An exposed phenylalanine, lying on a strand among several lysines, marked the binding site on the Sm domain of the probable U6 snRNA-associated Sm-like protein LSm2 from Dictyostelium discoideum. Every structure here was predicted, and every outcome was inferred from those predictions without measurement.

Target sequence: LFFSFYKSLVGKEITVELKNDLSITGLLQSVDQFLNIKLKDIKVNEEDKYPYMISVKNCFIRGSVVRYVHLPAED

Starting antibody Fv: VH: QVQLVQSGAEVKKPGASVKVSCKGSGYNFKRRKIHWVRQAPGQRLEWIGEILPRYRLPKYNQKFKGRVTLTVDISASTAYMELSSLRSEDTAVYYCARTDVFDNENIWGQGTLVTVSS VL: DVVMTQSPLSLPVTPGEPASISCRSSQSLVDPFGDNYLNWYLQKPGQSPQLLIYGASNRASGVPDRFSGSGSGTDFTLKISRVEAEDVGVYYCMQDFYDPDTFGQGTKVEIK

The predicted pose of the binder on its target:
């Protein structure tokens, strides 16, 4: 159910909040059966707190570190 | 119907600045990244930078060392590239291009020739 | 910067015959999902570049099936099964996995 739902969001902008409070907004490009996520065209919220993220072009997030996924406000 | 239309050719002197515009139509401008790429005569393509219009978030090739500024005017569906402190080696055709994660298609502007000569 | 090296740099061809262009990257372009960030562009004389292949092997919209891409990691190949006169121009490989995006030197394909 979660996997099918996330697959329906491929191509949409989502915001992923990680368990360490890092929040990343980007276009959902891929999700696998373990809920690992590939985001493209990302923006890191509060990037000053996470300077190592400034040069990140594509973001690969393991499902186990995800706290929330925020849905697009439109659509 | 998706188009990127660039501003016309420019002739500049060394030390000047140039600002090239790139107007997008036929798609949701703020949702798509815009790349800027140049090609000097007889040379390979060279990536200048990119901007995410929704966030006004630019990223630059460090080769240009702060000489380039990428901006957008979302209400006009237009991206801008400004290159300052021009040198003769900046003579090139400058392109804007759009990528789309799921359309597998890049759309390129027609190119803008910038000539830097004394 | 990731260095992209193409071979050959000049490729005279006879129409109807196959052509092959290789591209090597100085770093691996494969991600954890197994996707390769290697793209092929064609720049016809006097035109903007146009995308032929993305993700190493996927044809872009409207690209004829005589064009195919293969390879993974650091070694990639573009093949044209039967070259047509309209295929002349300069072919570039490009990686978009690492900043900055970088292009190969180009391979000029022309009719001999």
């Amino acid at each position: 159910l979660f996997f099918s739902f996330y697959k329906s969001l491929v191509g949409k902008e989502i915001t992923v909040e990680l368990k360490n409070d890092l929040s990343i907004t980007g276009l959902l490009q891929s999700v696998d059966q373990f809920l690992n996520i590939k985001l493209k065209d990302i923006k890191v919220n509060e990037e000053d707190k996470y300077p190592y993220m400034i040069s990140v072009k594509n973001c690969f997030i393991r499902g186990s570190v995800v706290r929330y996924v925020h849905l697009p406000a439109e659509d | 119907q998706v188009q990127l239309v660039q501003s016309g050719a420019e002739v500049k002197k060394p030390g000047a600045s140039v600002k090239v515009s790139c107007k997008g139509s036929g798609y949701n401008f703020k949702r798509r990244k815009i790349h800027w790429v140049r090609q000097a005569p007889g040379q390979r393509l060279e990536w200048i930078g990119e901007i995410l219009p929704r966030y006004r978030l630019p990223k630059y090739n460090q080769k240009f060392k702060g000489r380039v500024t990428l901006t957008v005017d979302i209400s006009a569906s237009t991206a801008y590239m400004e290159l300052s402190s021009l040198r003769s080696e900046d003579t090139a055709v400058y392109y804007c291009a759009r990528t789309d994660v799921f359309d597998n298609e890049n759309i390129w502007g027609q190119g803008t020739l910038v000539t830097v000569s004394s | 910067d990731v260095v992209m090296t193409q071979s050959p740099l000049s490729l005279p061809v006879t129409p109807g015959e196959p052509a092959s262009i290789s591209c090597r990257s100085s770093q691996s372009l494969v991600d954890p999902f197994g996707d390769n960030y290697l793209n092929w562009y064609l720049q016809k004389p006097g035109q903007s570049p146009q995308l032929l292949i993305y993700g190493a092997s996927n044809r872009a919209s409207g690209v004829p099936d005589r064009f195919s891409g293969s390879g993974s990691g650091t070694d990639f190949t573009l093949k044209i099964s039967r070259v047509e006169a309209e295929d002349v121009g300069v072919y570039y490989c490009m990686q978009d996995f690492y900043d900055p995006d970088t292009f190969g030197q180009g391979t000029k394909v022309e009719i001999k």

Numbering ran sequentially along each chain, following no antibody scheme. At the start, the light chain surrounded that phenylalanine, target Phe60, and paired aspartates with target Lys38 and Lys57. The heavy chain covered target Glu13, Lys40, Asp41 and Lys43.

## Mutant 1

Heavy-chain R32A/P58A/F102M with light-chain D99L improved the modelled interface slightly, and this mutant became the incumbent. Heavy-chain Met102 kept the phenylalanine's packing against target Val10 and Gly11 but not Gln29. Light-chain Leu99 gave up a salt bridge to target Lys57 and rested against both that lysine and Ser55. Heavy-chain positions 32 and 58 had no lasting contact before or after. No single replacement could be credited.

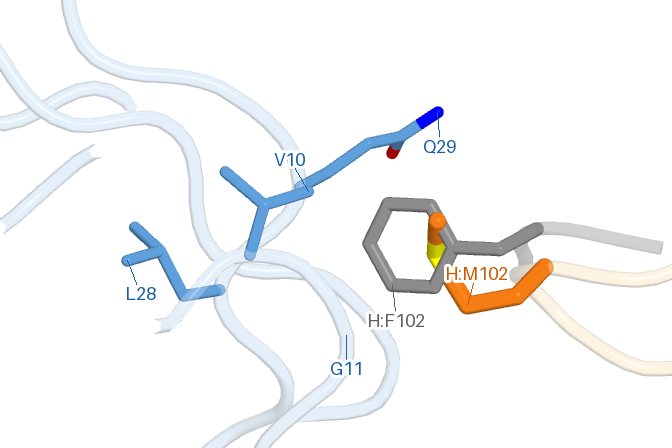
Heavy-chain F102M, with the old side chain in gray, the new in orange, and target Val10, Gly11, Leu28 and Gln29 in blue. Throughout, dashed lines are the polar contacts of just the one model drawn; the text follows the consensus of the predictions, so the two can differ.

## Mutant 2

With heavy-chain L52K/Y55R and light-chain D31I/P32V, the modelled interface deteriorated sharply. No reliable pose emerged, so only the old contacts offered clues. Heavy-chain Leu52 had lain against target Asp41, and heavy-chain Tyr55 had hydrogen-bonded to target Glu13. Light-chain Asp31 and Pro32 had covered target Phe60, with the aspartate also forming a salt bridge to target Lys38 that isoleucine could not make.

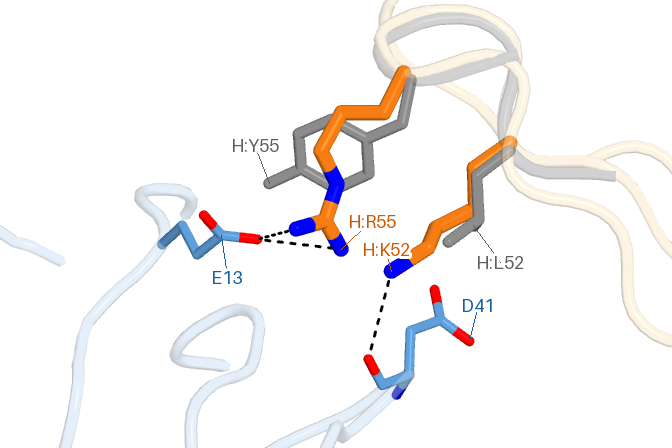
Heavy-chain Y55R/L52K near target Glu13 and Asp41, with the old binder superimposed on the new pose.

## Mutant 3

Heavy-chain K33P/T99I/V101S left the modelled interface essentially unchanged, and the incumbent stayed. Heavy-chain Pro33 traded a salt bridge with target Asp41 for packing and removed a positive charge near target Lys57, effects that may have offset each other. Heavy-chain Ser101 lost the valine's contacts with target Leu27 and Lys40, while its neighbour Asp100 paired with that lysine. Heavy-chain position 99 remained out of contact.

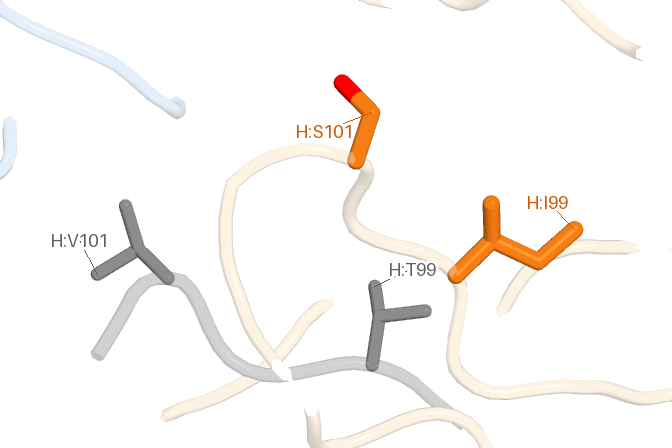
Heavy-chain V101S/T99I, with the old binder superimposed on the new pose and no target residue close enough to draw.

## Mutant 4

The modelled interface held level under heavy-chain R31K/K33P/V101S/E105D, which was not kept. Heavy-chain Pro33 only grazed target Asp41, and heavy-chain Ser101 only brushed target Leu27, Gln29 and Lys40. The two charge-preserving replacements made no persistent contact. Again, the old salt bridge and valine packing appeared dispensable.

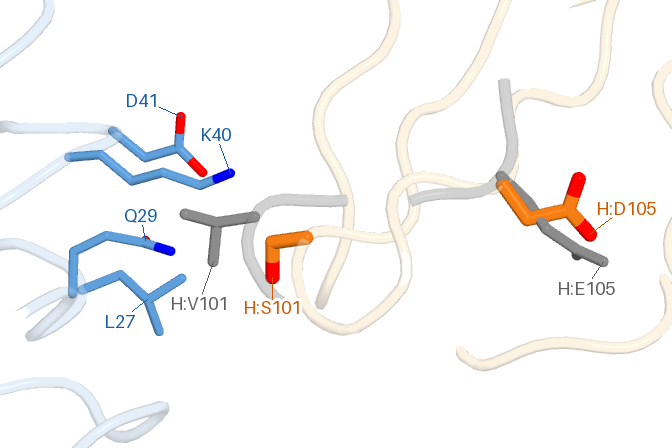
Heavy-chain V101S/E105D with target Leu27, Gln29, Lys40 and Asp41.

## Mutant 5

Heavy-chain L52N/K59F/V101E and light-chain L99W made the modelled interface deteriorate. The new contacts looked reasonable: heavy-chain Asn52 hydrogen-bonded to target Asp41, heavy-chain Glu101 paired with target Lys40, and light-chain Trp99 spread across target Ser55 to Lys57. However, heavy-chain Phe59 could not donate the lysine's hydrogen bonds to the backbone of target Ile54 and Val56. That loss, or the cost of stripping water from the new polar groups, may have outweighed the gains.

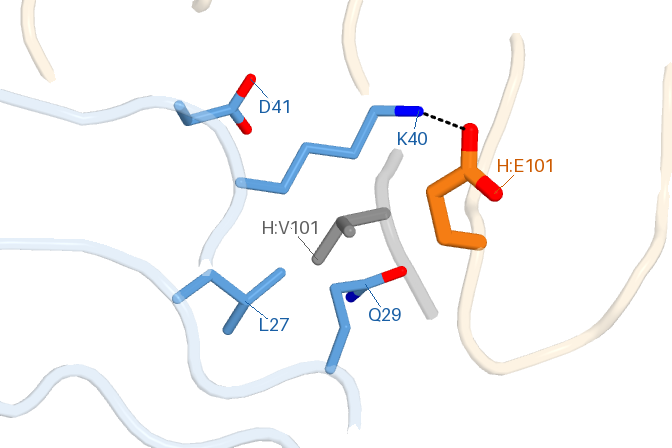
Heavy-chain V101E beside target Leu27, Gln29, Lys40 and Asp41.

## Mutant 6

After heavy-chain A58P/M102F/N106E and light-chain L99D, the modelled interface deteriorated. Light-chain Asp99 recovered its salt bridge to target Lys57, and heavy-chain Phe102 lay on target Lys12 and Leu27 instead of Val10 and Gly11. The other two positions stayed clear of the target. Three of these replacements restored starting residues, so the result agreed with mutant 1 without showing which mattered.

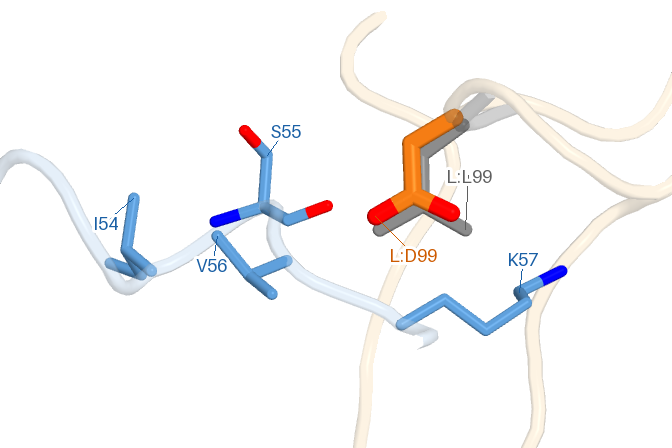
Light-chain L99D beside target Ile54, Ser55, Val56 and Lys57.

## Mutant 7

Heavy-chain R54W/Y55H with light-chain D31E/D96L brought a large deterioration of the modelled interface. The binder could not be placed with confidence. In the incumbent, heavy-chain Arg54 had leaned on target Leu27, and heavy-chain Tyr55 on target Glu13, Thr25 and Lys43. Light-chain Asp31 had paired with target Lys38, while light-chain Asp96 had skimmed target Lys57 and Asn58. Mutant 2 had also replaced heavy-chain Tyr55 and light-chain Asp31, which cast suspicion on both changes.

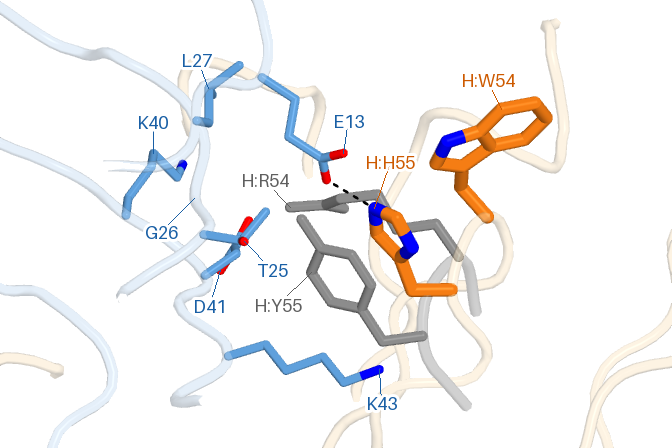
Heavy-chain Y55H/R54W among target residues including Glu13, Thr25, Leu27 and Lys43.

## Mutant 8

Under heavy-chain K33P/T99I/V101S/N104Y, the modelled interface improved, giving a new incumbent. Heavy-chain Pro33 sat against target Asp41, while heavy-chain Ser101 touched target Lys40 and gave Asp41 a hydrogen bond unavailable to the valine side chain. Heavy-chain Met102 left target Gly11 and gained Leu27, Gln29 and Lys40.

Only N104Y separated this design from mutant 3, so the tyrosine accounted for the gain in this background. It scarcely reached target Lys40 and may have acted indirectly, by settling the third heavy-chain loop.

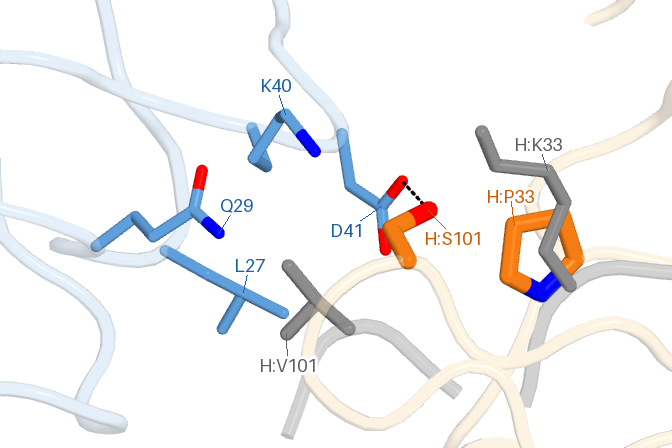
Heavy-chain V101S/K33P with target Leu27, Gln29, Lys40 and Asp41.

## Mutant 9

Heavy-chain R56G/L57T/N106Q gave a slight improvement in the modelled interface and was carried forward. Heavy-chain Thr57 lost the leucine's packing against target Lys43, and none of the new residues held a lasting contact. Heavy-chain Lys59 regained a hydrogen bond to the backbone of target Ile54, but the contacts otherwise explained little.

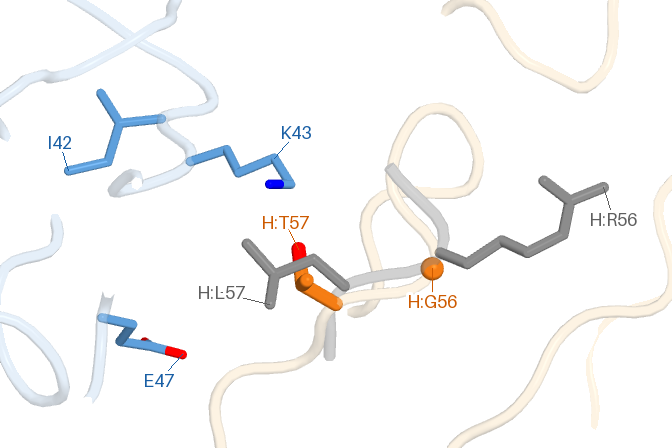
Heavy-chain L57T/R56G near target Ile42, Lys43 and Glu47.

## Mutant 10

With heavy-chain T57L/I99T/S101P, the modelled interface deteriorated. Heavy-chain Leu57 returned to target Lys43, and heavy-chain position 99 still had no partner. Heavy-chain Pro101 met target Leu27 and made a backbone hydrogen bond to target Lys40, but lacked the hydroxyl that had engaged Asp41. Heavy-chain Met102 also slipped off target Leu27 and Lys40, suggesting that the loop fitted less well.

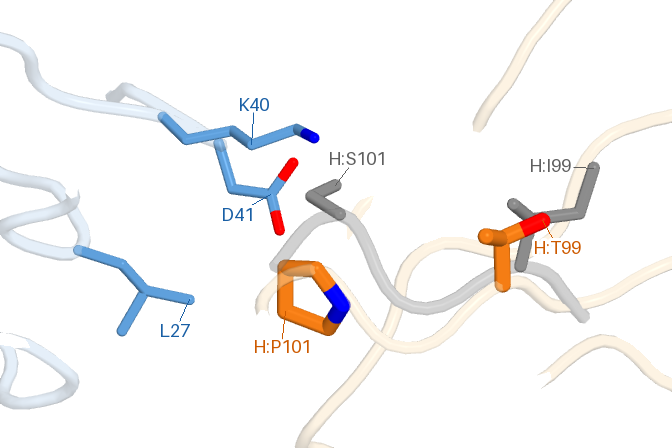
Heavy-chain S101P/I99T with target Leu27, Lys40 and Asp41.

## Mutant 11

Heavy-chain T57S/Y104N plus light-chain D96N/L99P caused the modelled interface to deteriorate severely. Light-chain Asn96 lost the backbone hydrogen bond to target Asn58, and light-chain Pro99 touched target Lys57 instead of Ser55. Neither heavy-chain position held a direct contact, yet heavy-chain Ser101 lost its bond to target Asp41. That fitted a supporting role for heavy-chain Tyr104, although the light-chain replacements could have contributed as much.

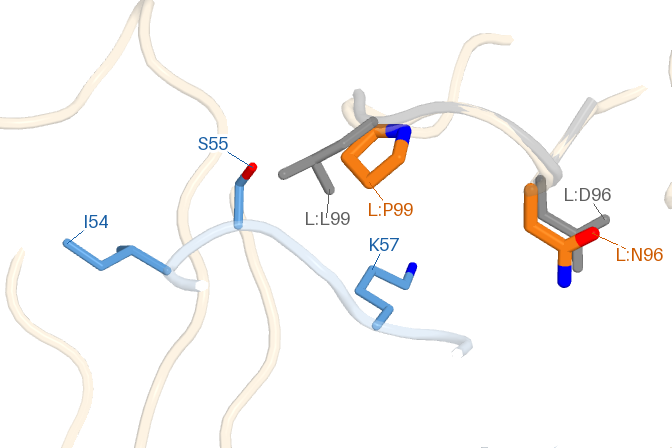
Light-chain L99P/D96N near target Ile54, Ser55 and Lys57.

## Mutant 12

Heavy-chain T57S/A58P/D100S was combined with light-chain L99I, and the modelled interface deteriorated. Light-chain Ile99 lay against target Lys57, whereas leucine had met Ser55. Neither new serine engaged the target. Heavy-chain Pro58 brushed target Ile54, and its neighbour Lys59 lost its hydrogen bonds to the target backbone, possibly because proline constrained that segment.

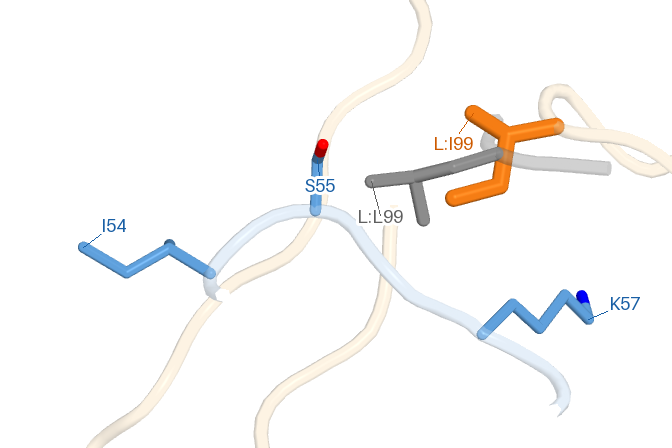
Light-chain L99I beside target Ile54, Ser55 and Lys57.

## Mutant 13

Light-chain P32I/F33Y/D35W/D96S produced a steep deterioration of the modelled interface, with no dependable pose. Light-chain Phe33 had nestled among target Ser30 to Asp32, Asn36 to Lys38, and Phe60, which light-chain Pro32 also touched. Light-chain Asp35 had paired with target Lys38, and light-chain Asp96 had bonded to target Asn58. Added bulk and lost charge plausibly disrupted this close fit.

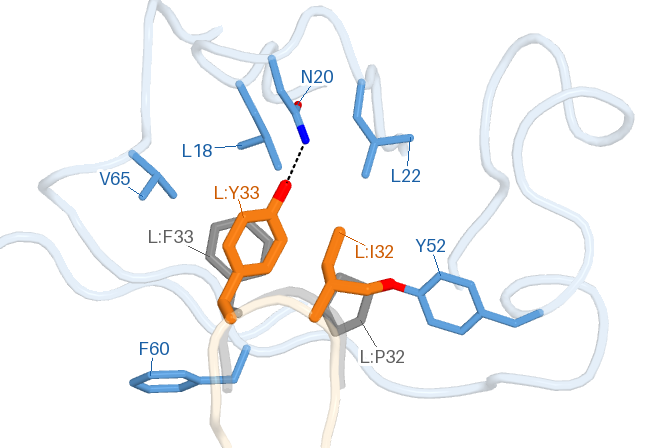
Light-chain F33Y/P32I with target residues including Leu22, Tyr52 and Phe60, the old binder superimposed on the new pose.

## Mutant 14

Following heavy-chain T57L/S101P/M102F and light-chain Y98G, the modelled interface deteriorated greatly. Packing largely survived: heavy-chain Phe102 kept the methionine's partners and added target Gly11, and heavy-chain Leu57 reached target Lys43. Light-chain Gly98 just grazed target Lys57. As in mutant 10, the hydrogen bonds to target Asp41 and Ile54 disappeared, but the contacts did not explain the larger decline.

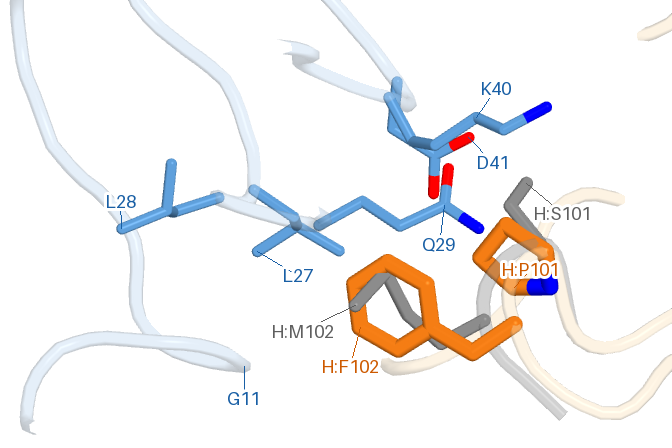
Heavy-chain M102F/S101P among target residues including Gly11, Leu27, Gln29, Lys40 and Asp41.

## Mutant 15

Heavy-chain D103T with light-chain V30L/A56G made no appreciable difference to the modelled interface, and the incumbent remained. None of these positions consistently touched the target before or after, which probably explained their tolerance.

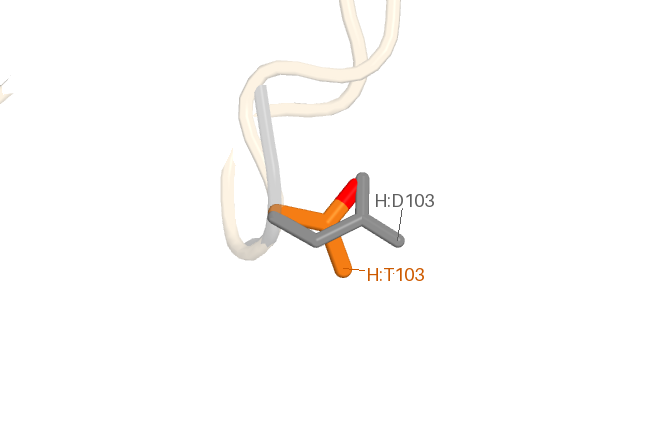
Heavy-chain D103T, with no target residue near enough to draw.

## The final design and what the predictions favored

Mutant 9 was the best overall, carrying heavy-chain R32A/K33P/R56G/L57T/P58A/T99I/V101S/F102M/N104Y/N106Q and light-chain D99L. Its modelled interface had improved greatly over the start and was predicted with moderate confidence.

Final sequence: VH: QVQLVQSGAEVKKPGASVKVSCKGSGYNFKRAPIHWVRQAPGQRLEWIGEILPRYGTAKYNQKFKGRVTLTVDISASTAYMELSSLRSEDTAVYYCARIDSMDYEQIWGQGTLVTVSS VL: DVVMTQSPLSLPVTPGEPASISCRSSQSLVDPFGDNYLNWYLQKPGQSPQLLIYGASNRASGVPDRFSGSGSGTDFTLKISRVEAEDVGVYYCMQDFYLPDTFGQGTKVEIK

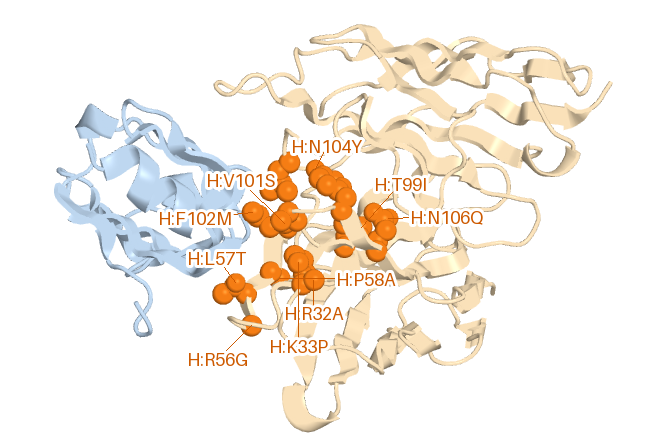
The whole final complex, with the target in pale blue, the binder in pale orange and side chains that differ from the start as orange spheres.

On the light chain, the predictions favored nonpolar rings (Pro32, Phe33, Phe97) around target Phe60, carboxylates (Asp31, Asp35) facing target Lys38, and another carboxylate (Asp101) facing target Lys57. Light-chain Asp96 held a backbone hydrogen bond to target Asn58. Designs with leucine at light-chain position 99 fared better than their relatives with aspartate, tryptophan, proline or isoleucine.

On the heavy chain, they favored a small hydrogen-bond donor, Ser101, at target Asp41, with Pro33 and Leu52 packed alongside and Tyr104 in apparent support. Flexible heavy-chain Met102 covered target Leu27, Gln29 and Lys40, while heavy-chain Tyr55 and Lys59 supplied hydrogen bonds to target Glu13 and the target backbone, respectively.

The predictions disfavored designs that reworked light-chain positions 31 to 35 or 96, replaced heavy-chain Leu52, Tyr55 or Lys59, or put proline at heavy-chain 58 or 101. Those replacements always came with others, so each warning remained an inference. An extra salt bridge or a larger aromatic side chain was no guarantee of better predicted binding.